# Exploring a minibinder interface with a Rhizobium FCD domain-containing protein

The starting design is a helical minibinder of 92 residues, resting its first and third helices against an FCD domain-containing protein from Rhizobium.

Target sequence: MILSQVFQTQTTLNDDEVALCQRVFDHVALVKKITADAERQDLASRIIQSYQHGVKDEDSLLRLLIDFR

Starting binder: SEEKRRRLERLQAIQQTAQARAEEVDRGIDSESAEEAFERNIGLATIFIRLAERILEETDDPEVKREARKLISALLIFRWILEILLEAKRNN

Modelled complex:
Amino acid sequence: MILSQVFQTQTTLNDDEVALCQRVFDHVALVKKITADAERQDLASRIIQSYQHGVKDEDSLLRLLIDFR
Amino acid sequence: SEEKRRRLERLQAIQQTAQARAEEVDRGIDSESAEEAFERNIGLATIFIRLAERILEETDDPEVKREARKLISALLIFRWILEILLEAKRNN
């Protein structure tokens, strides 16, 4: 994960959108039984990347991350 | 105006400091001291968010508002990922 790149993007999230990302994270981790630390870190990165590429709706994120792996 | 310039300079200073700290974290993410770095940078991000939010509230200038919102977003994501990393570290 390259954290410093966060400061170079043009996508803007507010508190509510970060809370949405957390809800998606919790749901996907539970359903897919993601418990390993590296896998959890990868999930967080994938959520942020999907959001930044325009998949911003909670149901769409869930379907993307659960149904298509 | 001078007030606009001062506020933009403050936002830029916060961003540059946070980015440098993020680069340090990126280099040390697997180290034995990573948990302490995550905790410190979560706290730092929280402080920087509050400062940027104050600027956002106090200004009427659309460019300053836009830059403050961009910075707050980056800081929120930075803090959120640090929180994920911290939890992962503590569970190992």

Binder helix 1 lies against target Leu3, Ser4 and Phe7. Helix 3 runs from target Thr12 across a largely hydrophobic surface toward Asp37 and Arg40. Nothing here is measured in a laboratory: structures and outcomes alike come from computer prediction.

Every replacement is in the binder, and each variant is compared with the working design, the best so far.

## S73L and N92R

What happens with leucine at 73 in helix 3 and arginine at the C-terminus?

Prediction: The variant ranks far lower and has no reliable pose. Binder Ser73 hydrogen-bonds to the backbone of target Leu13, which a leucine side chain cannot do, while Asn92 bonds to target Asp37. Either replacement could be responsible.

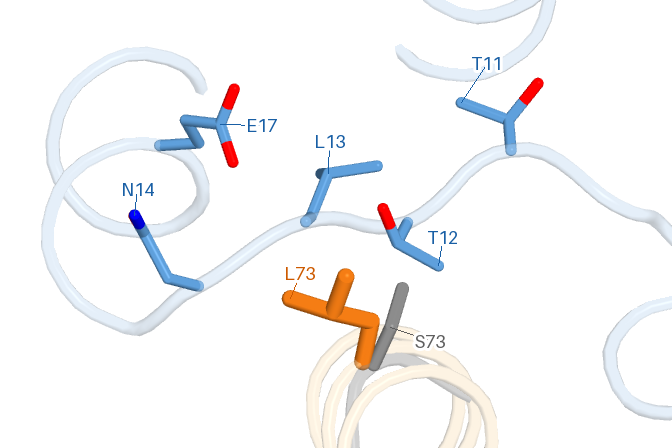
S73L laid onto the earlier pose near target Thr11, Thr12 and Leu13, with the old side chain gray, the new one orange and target residues blue. Each close-up shows one of several predicted models, with close polar atoms joined by dashes; the text counts only contacts that most of the models share.

## E53F and I84L

How does the design respond to phenylalanine at 53 in helix 2 and leucine at 84 in helix 3?

Prediction: The pair is computed to be highly unfavorable, leaving the placement uncertain. Removing binder Glu53 should ease repulsion with target Asp15, but phenylalanine adds bulk. Leucine may also fit target Phe25 less well than Ile84 does. These effects cannot be separated.

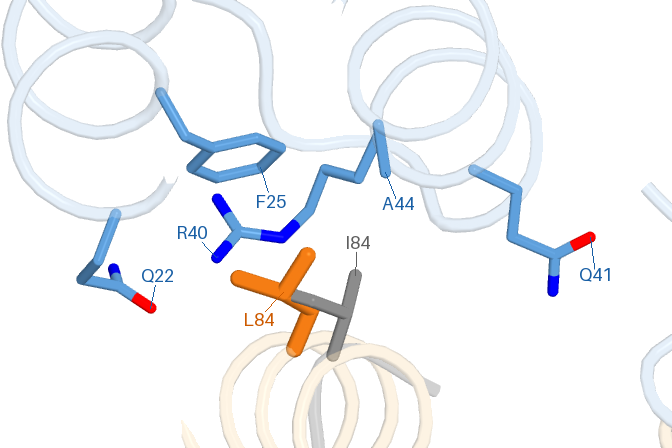
I84L with target Gln22, Phe25, Arg40, Gln41 and Ala44.

## W80M

What does flexible methionine do in place of tryptophan in helix 3?

Prediction: The modelled interface deteriorates. Met80 still touches target Val18, Cys21, Gln22 and Ile48, but loses Phe25, Ala44, Ile47 and the hydrogen bond to Gln22. Tryptophan's broad ring and NH donor seem to suit this pocket better. Elsewhere, binder Asn92 loses its bond to target Asp37.

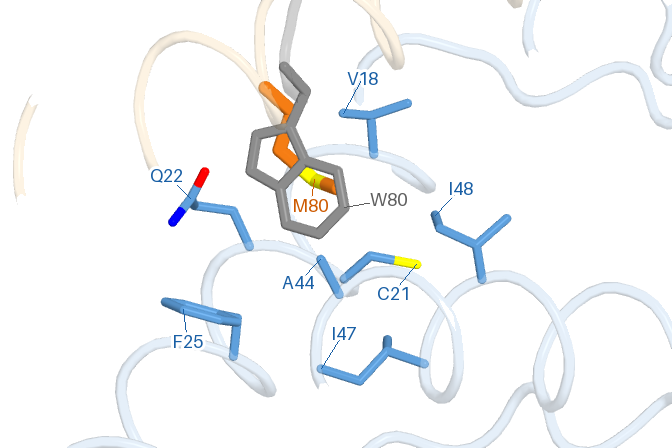
W80M among target Val18, Cys21, Gln22, Phe25 and Ile48.

## I81F

And an aromatic ring in place of isoleucine at the next position?

Prediction: This variant ranks higher. Binder Ile81 reaches only target Leu3, whereas Phe81 also meets Met1, Val6, Ala44 and Ile48, probably filling spare hydrophobic space. Binder Leu85 gains contact with target Leu3 as well. I81F enters the working design.

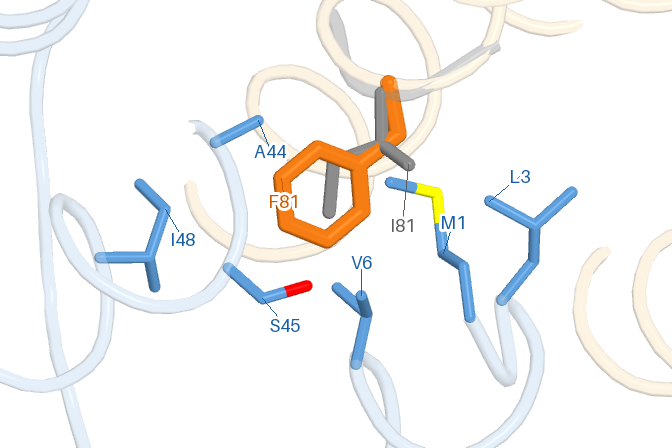
I81F among target Met1, Leu3, Val6, Ala44 and Ile48.

## L75A and W80Y

What follows from alanine at 75 and tyrosine at 80, both in helix 3?

Prediction: Together they are predicted to be very harmful, and no dependable pose emerges. Alanine shortens a side chain that rests on target Phe7, and tyrosine offers a smaller ring with a differently placed donor. Both could loosen the fit.

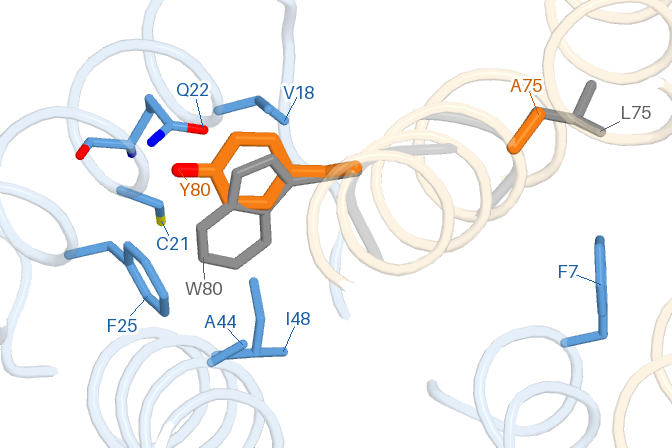
W80Y and L75A laid onto the earlier pose, with target Phe7, Val18, Gln22 and Phe25.

## Q15R and A74N

How do arginine in helix 1 and asparagine in helix 3 fare?

Prediction: The modelled interface improves. Binder Gln15 only grazes target Phe7, while the longer Arg15 hydrogen-bonds to its backbone. Asn74 keeps alanine's contacts with target Val6 and Phe7. The new bond may help, but neither replacement can be credited alone. Both are carried forward.

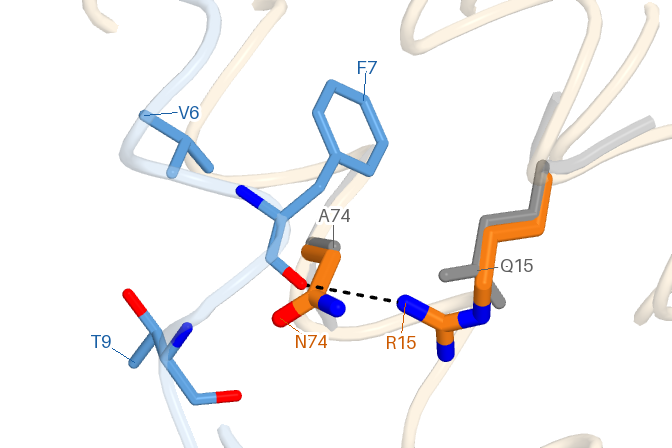
A74N and Q15R beside target Val6, Phe7 and Thr9.

## L76N and A88N

What is the effect of two more asparagines in helix 3?

Prediction: The variant ranks much lower. Binder Leu76 sits against target Asn14, Asp15 and Val18, but Asn76 makes only glancing contact there. Binder Leu85 also leaves target Met1 and Leu3. The lost packing plausibly outweighs Asn88's new hydrogen bond to target Asp37.

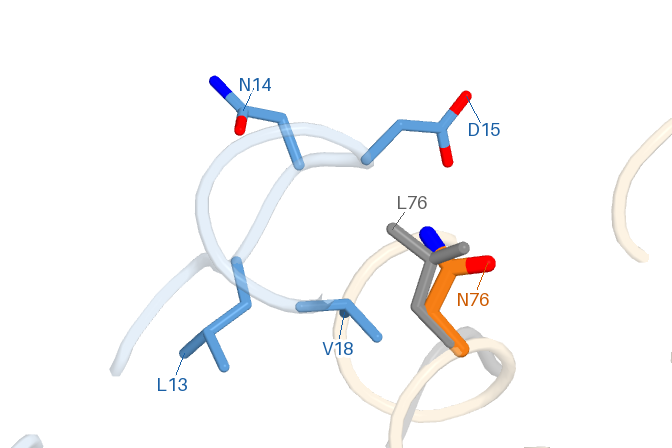
L76N near target Leu13, Asn14, Asp15 and Val18.

## K70M and L85E

What if helix 3 takes methionine at 70 and glutamate at 85?

Prediction: The pair is predicted to be harmless, with no real gain, and is not kept. Position 70 shifts from target Thr12 to Gln10. Binder Glu85 gives up leucine's contacts with target Met1 and Leu3 but hydrogen-bonds to Gln41, perhaps an even trade.

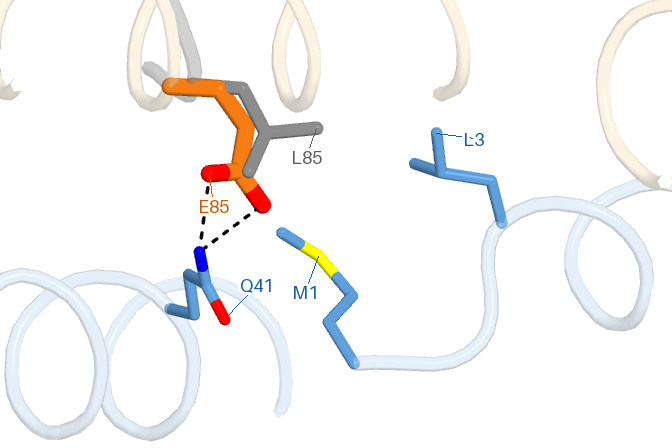
L85E with target Met1, Leu3 and Gln41.

## R15I and D26S

How does helix 1 respond to isoleucine at 15 and serine at 26?

Prediction: The modelled interface deteriorates sharply. Binder Asp26 hydrogen-bonds to the backbone of target Leu3 and Ser4 and to the Ser4 side chain; the shorter, uncharged Ser26 makes no lasting contact. Ile15 touches target Phe7 but loses arginine's bond. Both losses probably loosen helix 1.

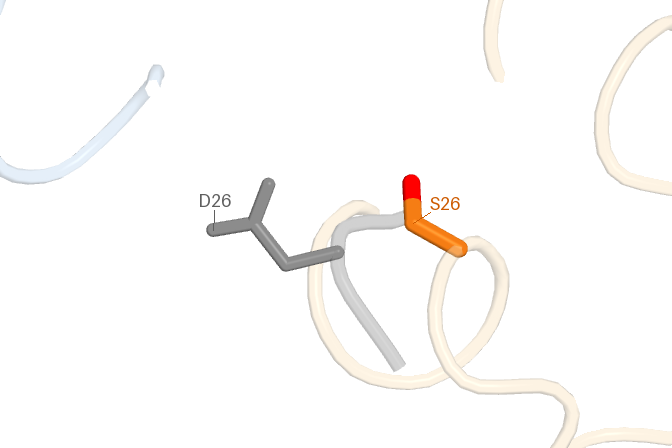
D26S with the old binder laid onto the new pose and no target residue close enough to draw.

## E83R

What does reversing the charge at 83 in helix 3 do?

Prediction: The ranking is essentially unchanged. Neither glutamate nor arginine keeps steady contact with the target, which likely explains the indifference. Glu83 stays.

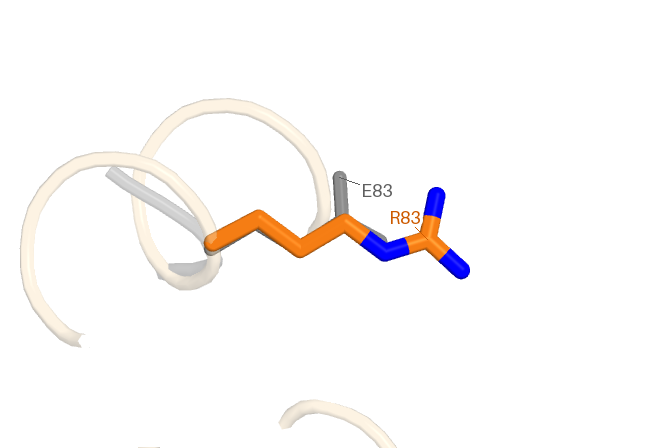
E83R, with no target residue near enough to draw.

## I77T

What about threonine for isoleucine in helix 3?

Prediction: This single replacement is computed to be strongly unfavorable, and the pose becomes unreliable. Binder Ile77 nestles among target Val6, Leu13 and Ile48. Threonine is similarly branched but smaller and polar, so it probably leaves a gap and puts a hydroxyl in oily surroundings.

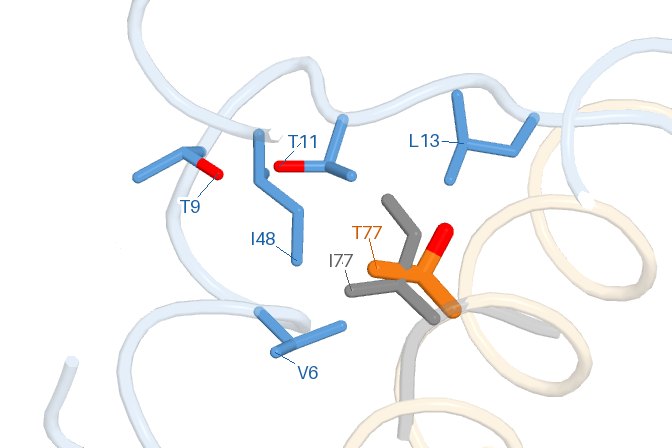
I77T among target Val6, Leu13 and Ile48.

## L82Q and A88S

How do glutamine at 82 and serine at 88 affect helix 3?

Prediction: The variant ranks lower. Binder Gln82 hardly reaches target Leu3, which leucine packs against, and neighboring Phe81 and Leu85 also lose hydrophobic contacts. Ser88 trades alanine's contact with target Asp37 for a hydrogen bond to Arg40, and binder Lys89 gains a salt bridge to Asp37. These polar gains apparently fail to compensate.

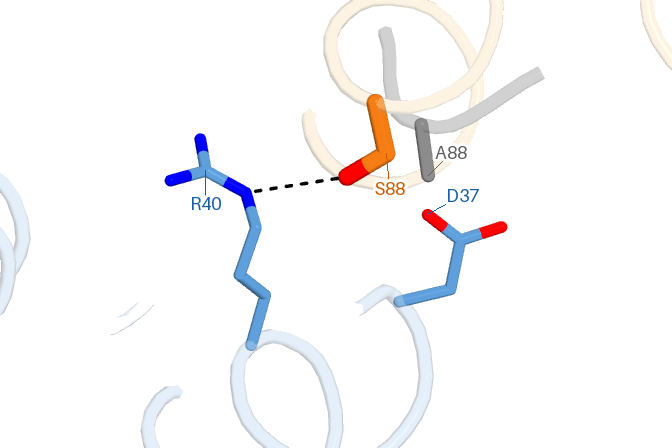
A88S with target Asp37 and Arg40.

## F81Q

What happens when position 81 becomes glutamine?

Prediction: The replacement is predicted to be harmful. Binder Gln81 touches only target Leu3, abandoning Met1, Val6, Ala44 and Ile48, and the design falls back despite new hydrogen bonds from binder Asn74. As with isoleucine, the site appears underfilled.

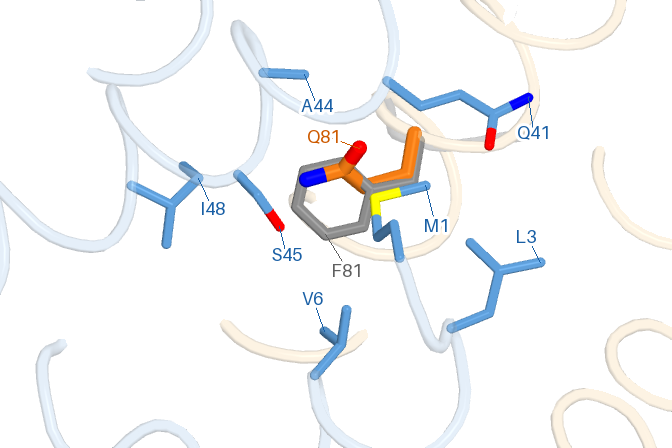
F81Q among target Met1, Leu3, Val6, Ala44 and Ile48.

## W80F and F81A

And phenylalanine at 80 with alanine at 81?

Prediction: The variant ranks far lower, with no trustworthy placement. Phenylalanine lacks the donor that binder Trp80 offers target Gln22, and alanine removes the ring beside target Leu3 and Val6. Shrinking both likely hollows out the interface, though their shares are unknown.

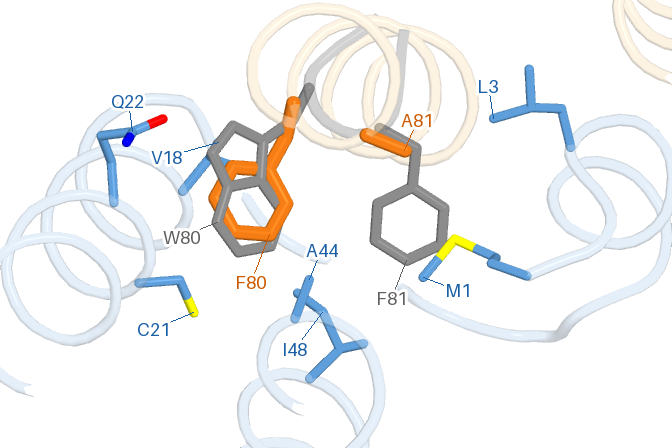
W80F and F81A with target Leu3, Val18, Gln22 and Ile48.

## A37S

What does serine do at 37 in helix 2?

Prediction: The modelled interface stays about the same. Neither side chain has a persistent target contact, so the added hydroxyl seems to matter little. Binder Ala37 remains.

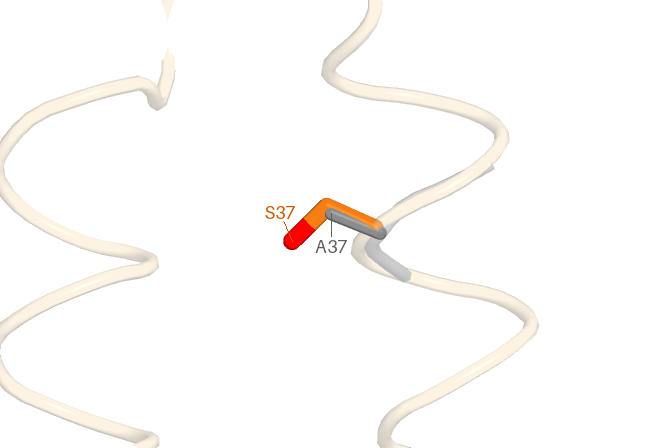
A37S, with no target residue within drawing range.

## Q19E and K70I

What comes of glutamate at 19 in helix 1 and isoleucine at 70 in helix 3?

Prediction: The pair is computed to be favorable. Binder Glu19 keeps glutamine's contact with target Phe7 and adds a hydrogen bond to Gln8. Ile70 rests on target Gln10 instead of Thr12, while binder Asn74 gains bonds to target Thr9 and the Val6 backbone. This polar network may explain the gain, although neither replacement is tested alone. Both are kept.

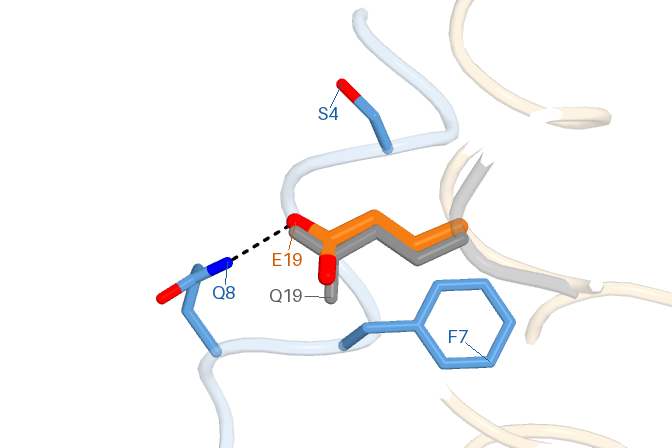
Q19E beside target Ser4, Phe7 and Gln8.

## The resulting design

The best design carries Q15R, Q19E, K70I, A74N and I81F. It ranks far higher than the start, and its interface is confidently predicted.

Final binder: SEEKRRRLERLQAIRQTAEARAEEVDRGIDSESAEEAFERNIGLATIFIRLAERILEETDDPEVKREARILISNLLIFRWFLEILLEAKRNN

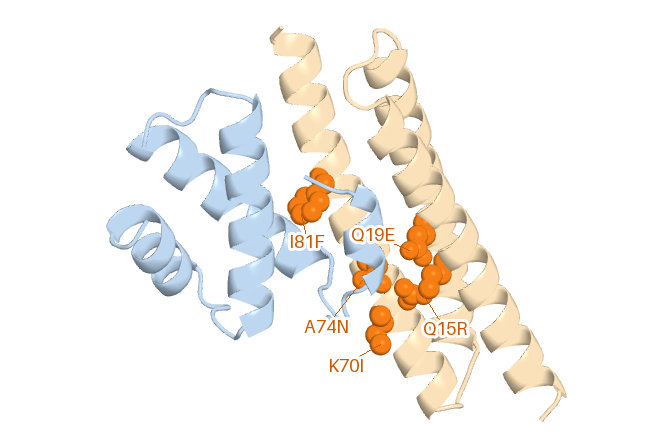
The final complex, with the target pale blue, the binder pale orange and side chains that differ from the start as orange spheres.

## What this target wants from a binder

The predictions favor a well-filled hydrophobic center on binder helix 3. Single replacements give the clearest evidence: isoleucine at 77 among target Val6, Leu13 and Ile48, tryptophan at 80 reaching Phe25 and bonding to Gln22, and phenylalanine at 81 between Leu3 and Ile48. Paired replacements suggest, less firmly, keeping Leu75, Leu76, Leu82 and Ile84.

Around that center, the favored designs hydrogen-bond to the target's N-terminal segment through binder Arg15, Glu19, Asp26, Ser73 and Asn74, although no variant isolates their individual roles. Binder positions 37 and 83 tolerate the replacements tried.

The predictions argue against smaller or more polar side chains in the center, and against giving up its packing for extra polar contacts at the rim.